Designing a minibinder for a nuclear transport factor 2 family protein

The target is a nuclear transport factor 2 family protein from Pseudomonadota.

Target sequence: MSLSQIVRGIYEAFGRRDVGHILGRLAPDVRWEQPAQSVDAPWLASRTGRAAVGEFFASLGALDFRQFQVTAVIEGGNIVIALVDVEFVVKANGRTVVDQDEVHIWRFDDAGLVTQFRHRLDTHKHALAVA

Starting binder: DDEDDDEDEDDDEERKRRLKQRLAALIKAFQNAWNEFEEGDLDEDEFDAEADDIEKELAYYAKKLVKATGGPVDYNLDEEDEDD

Co-folded model of the target and the binder:
């Protein structure tokens, strides 16, 4: 199974809400990195460790996803780059975020477990939705 | 000297090839920065700054590759660089 197939499997598991599958692909000390933020949204917090990443996925329960479209999966060495188009509604206030070309960077160890995930997104759009 | 006599379809394949090459170079740069961070040769701020620059270019060129392909892309750049 290629690293790209592992990443696509993670996205498929996300679509079916199978967080256990996703966490099973992560190294125990995985770094889950988000951009620096001026707003407190739990889905924008950086996290370390499998359990803390579980809290990231739990925080997505506040969101109603309308689109999660993977437009690129590009593998090189032990890294996979994905581009994703995202649309969701924040349930508490009904505000919509549309964030095109989010970048997901997945880094793997030799055992095929994710050691780091970096999420590049438009923090201003996300901040507007939680104000 | 670098003039290309290819037809439109060959020009599209050449554009995709150049985009893949640029993406491969950026991925190698990202790997190097990450390895330097893991080994302690870069601190977190230095790594974040370099990673941000590389990530902007990765997003730019990956989007161009999606457009040039006319749909979603799924590439392994290591396999693309090896002849069968």
């Amino acid at each position: 199974m290629s690293l790209s197939q592992i990443v696509r499997g993670i996205y498929e598991a996300f679509g079916r809400r199978d967080v256990g599958h996703i966490l099973g692909r992560l190294a125990p000390d995985v770094r889950w990195e988000q951009p620096a933020q001026s707003v407190d949204a739990p889905w924008l917090a950086s996290r370390t460790g499998r359990a803390a990443v579980g809290e990231f996925f739990a925080s997505l329960g506040a969101l109603d996803f309308r689109q999660f479209q993977v437009t690129a999966v590009i593998e090189g060495g032990n890294i996979v780059i994905a581009l994703v188009d995202v649309e969701f509604v924040v349930k508490a206030n009904g505000r919509t975020v549309v964030d095109q070309d989010e970048v997901h960077i997945w880094r793997f160890d030799d055992a095929g477990l994710v050691t780091q995930f970096r999420h590049r997104l438009d923090t201003h759009k996300h901040a507007l939705a939680v104000a | 000297d670098d003039e290309d006599d290819d037809e439109d379809e060959d020009d599209d394949e050449e554009r995709k090839r150049r985009l893949k090459q640029r993406l491969a170079a950026l991925i190698k740069a990202f790997q190097n920065a990450w390895n330097e961070f893991e080994e302690g040769d870069l601190d977190e701020d230095e790594f974040d700054a370099e990673a941000d620059d590389i990530e902007k270019e990765l997003a730019y060129y990956a989007k161009k590759l999606v457009k040039a392909t006319g749909g979603p892309v799924d590439y392994n750049l290591d396999e693309e660089d090896e002849d069968d």

Every structure and effect on binding here is a computed estimate, not a measurement.

1. Problem: Binder Asp48 forms a salt bridge with target Arg118. With glutamine in its place, should we expect binding to be kept, gained or lost? Solution: A gain is predicted, and this design becomes the incumbent, the best so far. Gln48 hydrogen-bonds to Arg118, and binder Glu44 now pairs with target Arg31. A neutral amide may sit more comfortably beside nearby target Glu33.

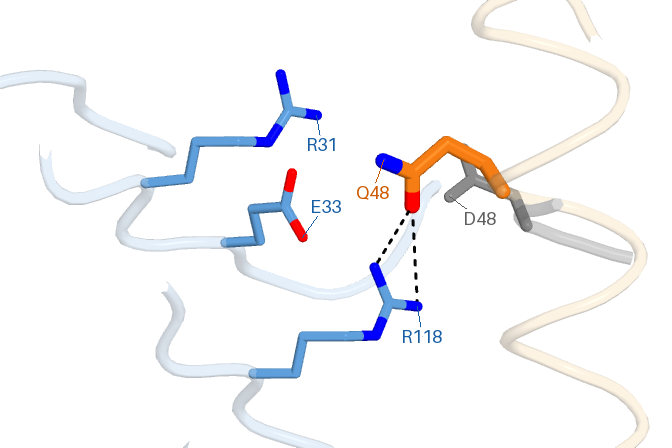
Glutamine in place of Asp48, with the old side chain gray, the new one orange, and target Arg31, Glu33 and Arg118 blue. The close-ups each come from a single predicted structure, whose polar contacts are dashed; some don't hold up in repeat predictions, and the text doesn't count them.

2. Problem: Binder Ala62 rests on target Leu83, Leu65 grazes target Ile74, and Tyr75 pairs with the target's backbone. Does methionine in place of both Ala62 and Leu65, with leucine in place of Tyr75, improve recognition? Solution: No; predicted recognition is about the same, and the incumbent stays. Met62 adds target Ile74, Ile81 and Ala82, Leu75 also meets Ile74, and Met65 makes no lasting contact. The extra packing brings no evident reward.

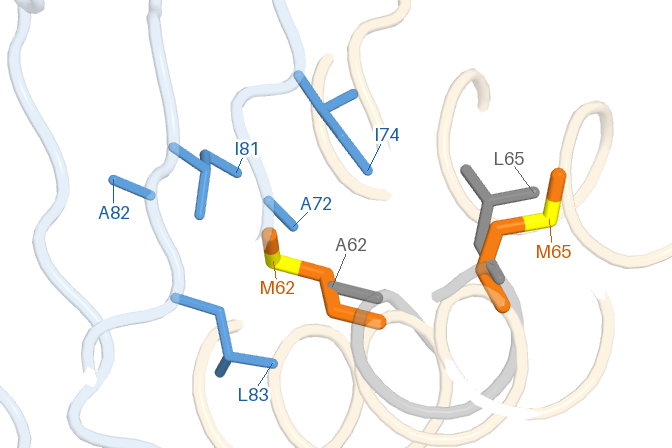
Methionine in place of Ala62 and Leu65, with target Ala72, Ile74, Ile81, Ala82 and Leu83.

3. Problem: Binder Asn76, Leu77 and Asp78 lie along target residues Ile74 to Gly77. Tell me if lysine, tyrosine and glutamine in their respective places compromise binding. Solution: Yes, predicted binding is compromised. Lys76 gains a salt bridge to target Glu75 and Tyr77 keeps leucine's contacts, but Gln78 lets go of target Gly76 and the Gly77 backbone. Losing that anchor may outweigh the new bridge.

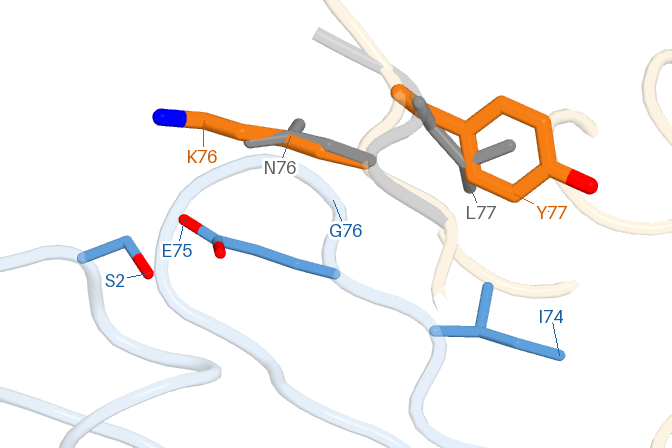
Tyrosine in place of Leu77 and lysine in place of Asn76, with target Ser2, Ile74, Glu75 and Gly76.

4. Problem: Binder Asp74 bridges to target Arg8, Tyr75 pairs with the target's backbone, and Asn76 touches target Glu75. With tryptophan, arginine and aspartate in their respective places, is binding kept, gained or lost? Solution: It is likely to weaken. The backbone pairing survives, but Trp74 trades the salt bridge for packing on target Arg8, Val70 and Val73, while Asp76 brings like charge near Glu75. Either could contribute.

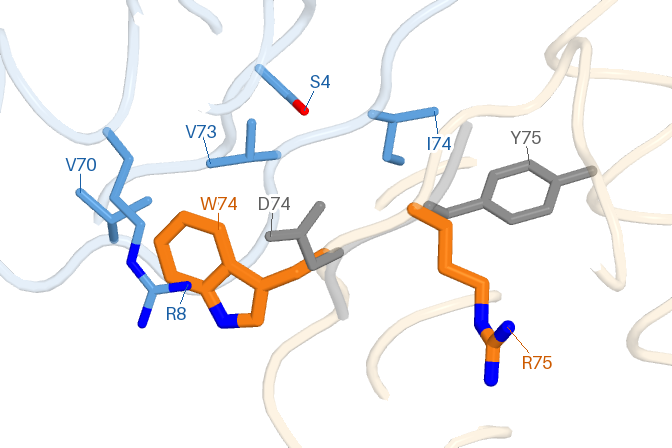
Arginine in place of Tyr75 and tryptophan in place of Asp74, with target Ser4, Arg8, Val70, Val73 and Ile74.

5. Problem: Binder Glu55 lies against target Ile105 and forms a salt bridge with target Arg118. Does arginine in its place improve recognition? Solution: No, predicted recognition worsens. Arg55 loses the bridge and settles against target Val103 and Arg120. This arginine-rich patch probably resists another positive charge.

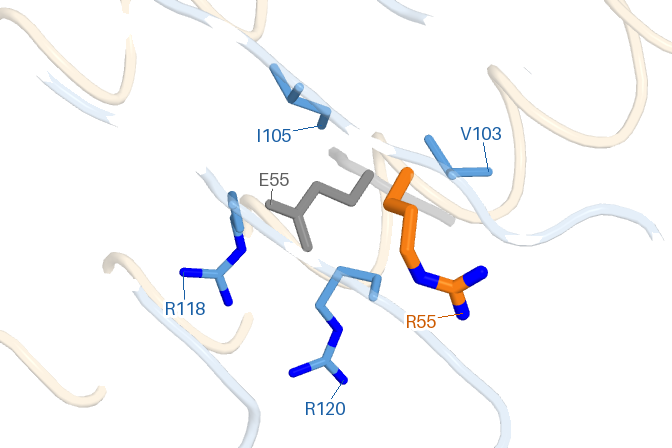
Arginine in place of Glu55, with target Val103, Ile105, Arg118 and Arg120.

6. Problem: Binder Gln31 hydrogen-bonds to target Asn78 and touches target Ile79, while Pro72 rests on target Thr71. Do leucine in place of Gln31 and alanine in place of Pro72 compromise binding? Solution: Yes, in the model they do. Leu31 still meets Ile79 but cannot make the hydrogen bond, and Ala72 hardly reaches Thr71. Either loss could be responsible.

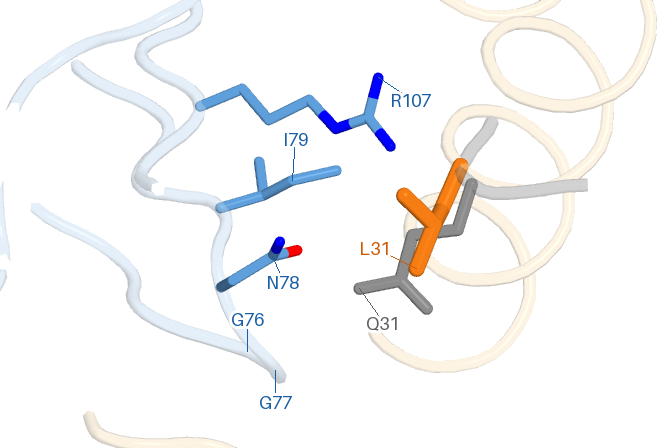
Leucine in place of Gln31, with target Gly76, Gly77, Asn78, Ile79 and Arg107.

7. Problem: Binder Phe37 leans on target Arg31, and Asn76 on target Glu75. What should leucine in place of Phe37 and aspartate in place of Asn76 do to binding? Solution: It is likely to be kept, and the incumbent stands. Leu37 only brushes Arg31, and Asp76 sits near Glu75's like charge. Both seem tolerated, which points toward binder positions 74 and 75 for the loss in step 4.

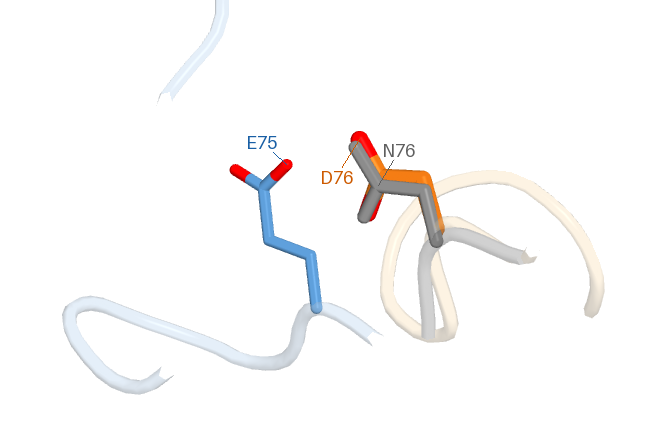
Aspartate in place of Asn76, with target Glu75.

8. Problem: Binder Lys63 forms a salt bridge with target Asp101, and Asp74 another with target Arg8. Do alanine in place of Lys63 and glutamate in place of Asp74 improve recognition? Solution: Yes, predicted recognition improves, and both replacements enter the incumbent. Ala63 gives up its bridge, which is apparently dispensable, while Glu74 keeps its own. The longer acid may reach Arg8 more easily, but neither replacement is tested alone.

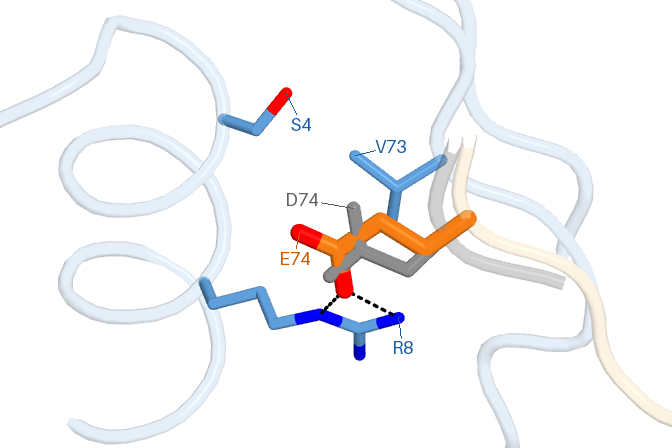
Glutamate in place of Asp74, with target Ser4, Arg8 and Val73.

9. Problem: Binder Ile27 nestles against target Gly76, Ile79 and Ile81. Tell me if valine in its place compromises binding. Solution: Yes, computed binding suffers. One carbon smaller, Val27 keeps Gly76 but loses both isoleucines, probably leaving this hydrophobic patch underfilled.

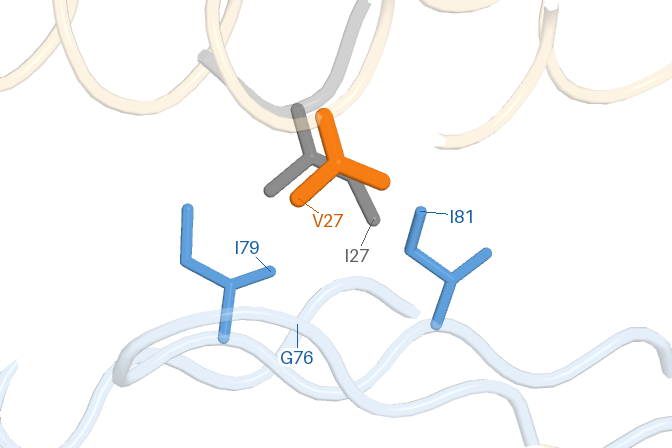
Valine in place of Ile27, with target Gly76, Ile79 and Ile81.

10. Problem: Binder Leu23 skims target Ile74, while Glu44 pairs with target Arg31 close to target Glu33. With tyrosine in place of Leu23 and asparagine in place of Glu44, is binding kept, gained or lost? Solution: A large loss is predicted. Tyr23 presses on target Ile74 and Ile81, binder Leu58 loses Ile81, and Asn44 forfeits the salt bridge. Crowding by the ring, the missing charge, or both may explain it.

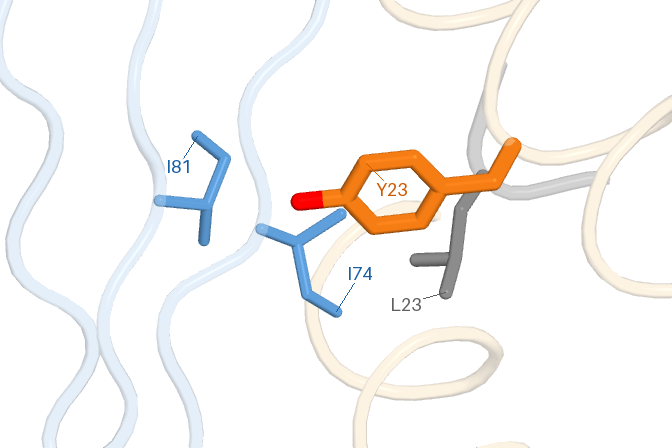
Tyrosine in place of Leu23, with target Ile74 and Ile81.

11. Problem: Binder Val73 pairs with the backbone of target Thr71 and Val73, and binder Glu74 bridges to target Arg8. Do methionine in place of Val73 and asparagine in place of Glu74 improve recognition? Solution: No, modelled recognition worsens. Met73 preserves valine's contacts, but Asn74 scarcely touches Arg8. As in step 4, removing this acid accompanies a loss, suggesting that its charge matters.

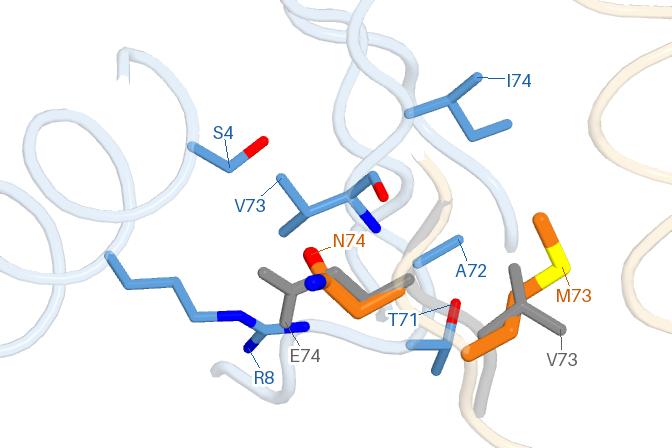
Methionine in place of Val73 and asparagine in place of Glu74, with target Ser4, Arg8 and Thr71 to Ile74.

12. Problem: Binder Phe30 sits against target Ile79, Ile105, Gln116 and Arg118, and Ala63 grazes target Leu83 and Asp101. Do tyrosine in place of Phe30 and serine in place of Ala63 compromise binding? Solution: Yes, weaker binding is expected. Tyr30 hydrogen-bonds to Gln116 and Ser63 to Asp101, so the contacts do not explain the loss. Perhaps these bonds fail to repay the cost of taking hydroxyls out of water.

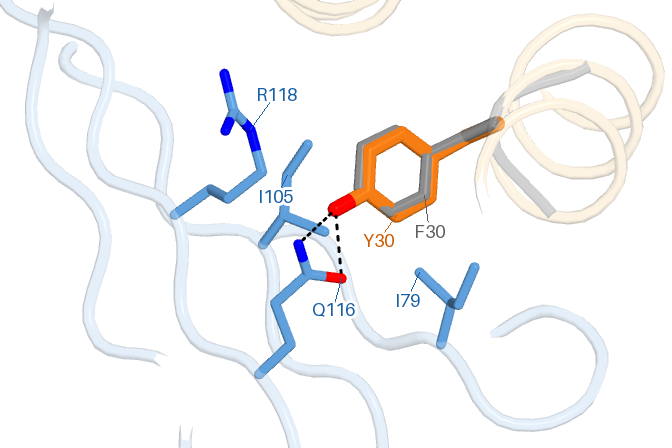
Tyrosine in place of Phe30, with target Ile79, Ile105, Gln116 and Arg118.

13. Problem: Binder Trp34 covers target Arg31, Arg107 and Gln116; Gln48 hydrogen-bonds to target Glu33 and Arg118; and Glu55 bridges to Arg118. What should tyrosine in place of both Trp34 and Gln48, with lysine in place of Glu55, do to binding? Solution: It is likely to fall sharply. Tyr34 loses Arg31, as do binder Phe37 and Glu44, and Tyr48 drops both hydrogen bonds. Lys55 puts positive charge beside Arg118, echoing step 5, though all three may contribute.

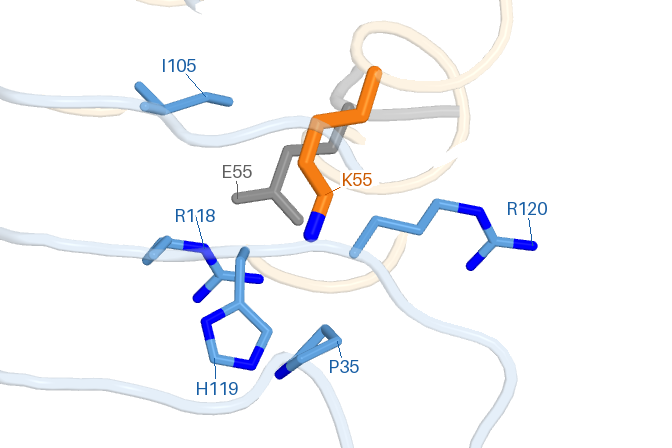
Lysine in place of Glu55, with target Pro35, Ile105, Arg118, His119 and Arg120.

14. Problem: Binder Glu13 has no stable target contact, Glu55 meets target Ile105, Arg118 and Arg120, and Leu77 touches target Ile74. Does alanine in place of both Glu13 and Leu77, with aspartate in place of Glu55, improve recognition? Solution: Yes, predicted recognition improves, and all three join the incumbent. Ala13 stays clear, Asp55 keeps the Arg118 bridge, and Ala77 loses Ile74 but retains its backbone bond to target Glu75. Binder Leu58 now reaches Ile105, so smaller side chains may let the helix settle closer.

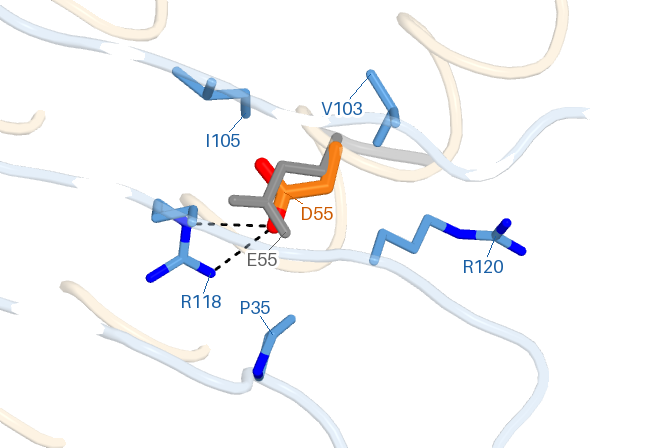
Aspartate in place of Glu55, with target Pro35, Val103, Ile105, Arg118 and Arg120.

15. Problem: Binder Lys56 lies against target Arg120. Tell me if arginine in its place compromises binding. Solution: No, predicted binding is intact, and the incumbent remains. Arg56 has no persistent target contact, suggesting that lysine's contributes little.

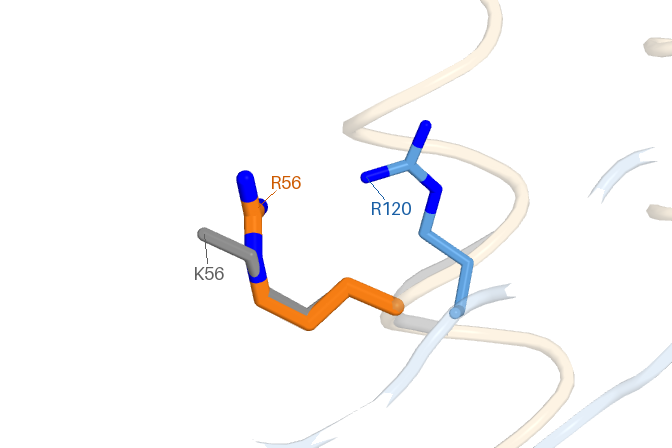
Arginine in place of Lys56, with target Arg120.

16. Problem: Binder Asp55 bridges to target Arg118, Lys56 touches target Arg120, and Ala77 bonds to the backbone of target Glu75. With glutamate, arginine and leucine in their respective places, is binding kept, gained or lost? Solution: It is likely to weaken. Glu55 and Leu77 recover their earlier contacts, binder Leu58 loses target Ile105, and Arg56 nears Arg120's like charge. Since Arg56 alone is tolerated, the loss probably involves restoring one or both larger side chains.

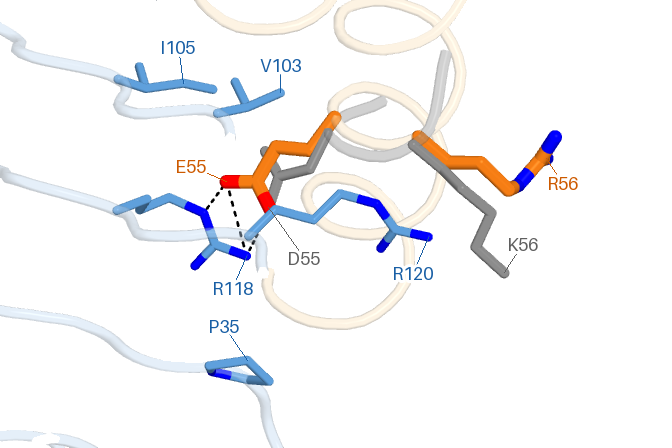
Glutamate in place of Asp55 and arginine in place of Lys56, with target Pro35, Val103, Ile105, Arg118 and Arg120.

17. Problem: Binder Glu57 makes no regular target contact, and Ala62 rests on target Leu83. Do lysine in place of Glu57 and leucine in place of Ala62 improve recognition? Solution: No; predicted recognition is essentially unaffected, and the incumbent holds. Lys57 stays clear. Leu62 adds target Ala72 and Ile74, but binder Asp55, Pro72 and Val73 lose some packing, which may cancel the benefit.

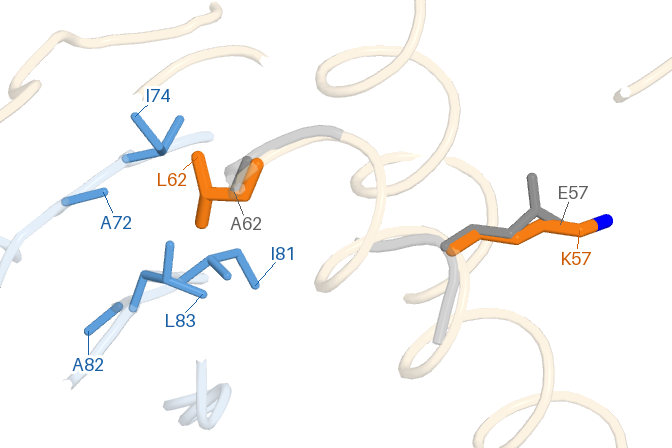
Leucine in place of Ala62 and lysine in place of Glu57, with target Ala72, Ile74, Ile81, Ala82 and Leu83.

The best design comes from step 14 and carries Ala13, Gln48, Asp55, Ala63, Glu74 and Ala77. It is predicted to bind far better than the start, with a confidently modelled interface.

Final binder: DDEDDDEDEDDDAERKRRLKQRLAALIKAFQNAWNEFEEGDLDEDEFQAEADDIDKELAYYAAKLVKATGGPVEYNADEEDEDD

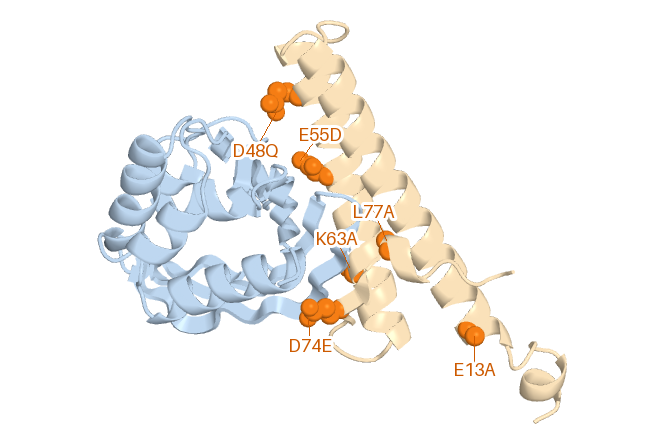
The whole final complex, target pale blue and binder pale orange, with side chains that differ from the start as orange spheres.

What does this target want? The predictions favor well-fitted hydrophobic side chains, binder Ile27, Phe30 and Leu58, over target Ile79, Ile81 and Ile105, with binder Trp34 spread across target Arg31, Arg107 and Gln116. They favor a binder strand whose positions 73, 75 and 77 bond to the target's backbone from Thr71 to Glu75, followed by binder Asp78 at the target's Gly77 loop.

They also favor acids facing the target's arginines: binder Glu44 at Arg31, Asp52 and Asp55 at Arg118, and Glu74 at Arg8. Binder position 48, beside both target Glu33 and Arg118, does better with glutamine than aspartate. Alanine suffices at binder positions 62, 63 and 77.

The clearest things to avoid, each tested alone, are arginine at binder position 55 and valine at 27. Combined replacements also caution against lysine at 55, removing the acids at 44, 74 or 78, and tyrosine at 23, 30, 34 or 48. Added contacts by themselves do not ensure better predicted binding.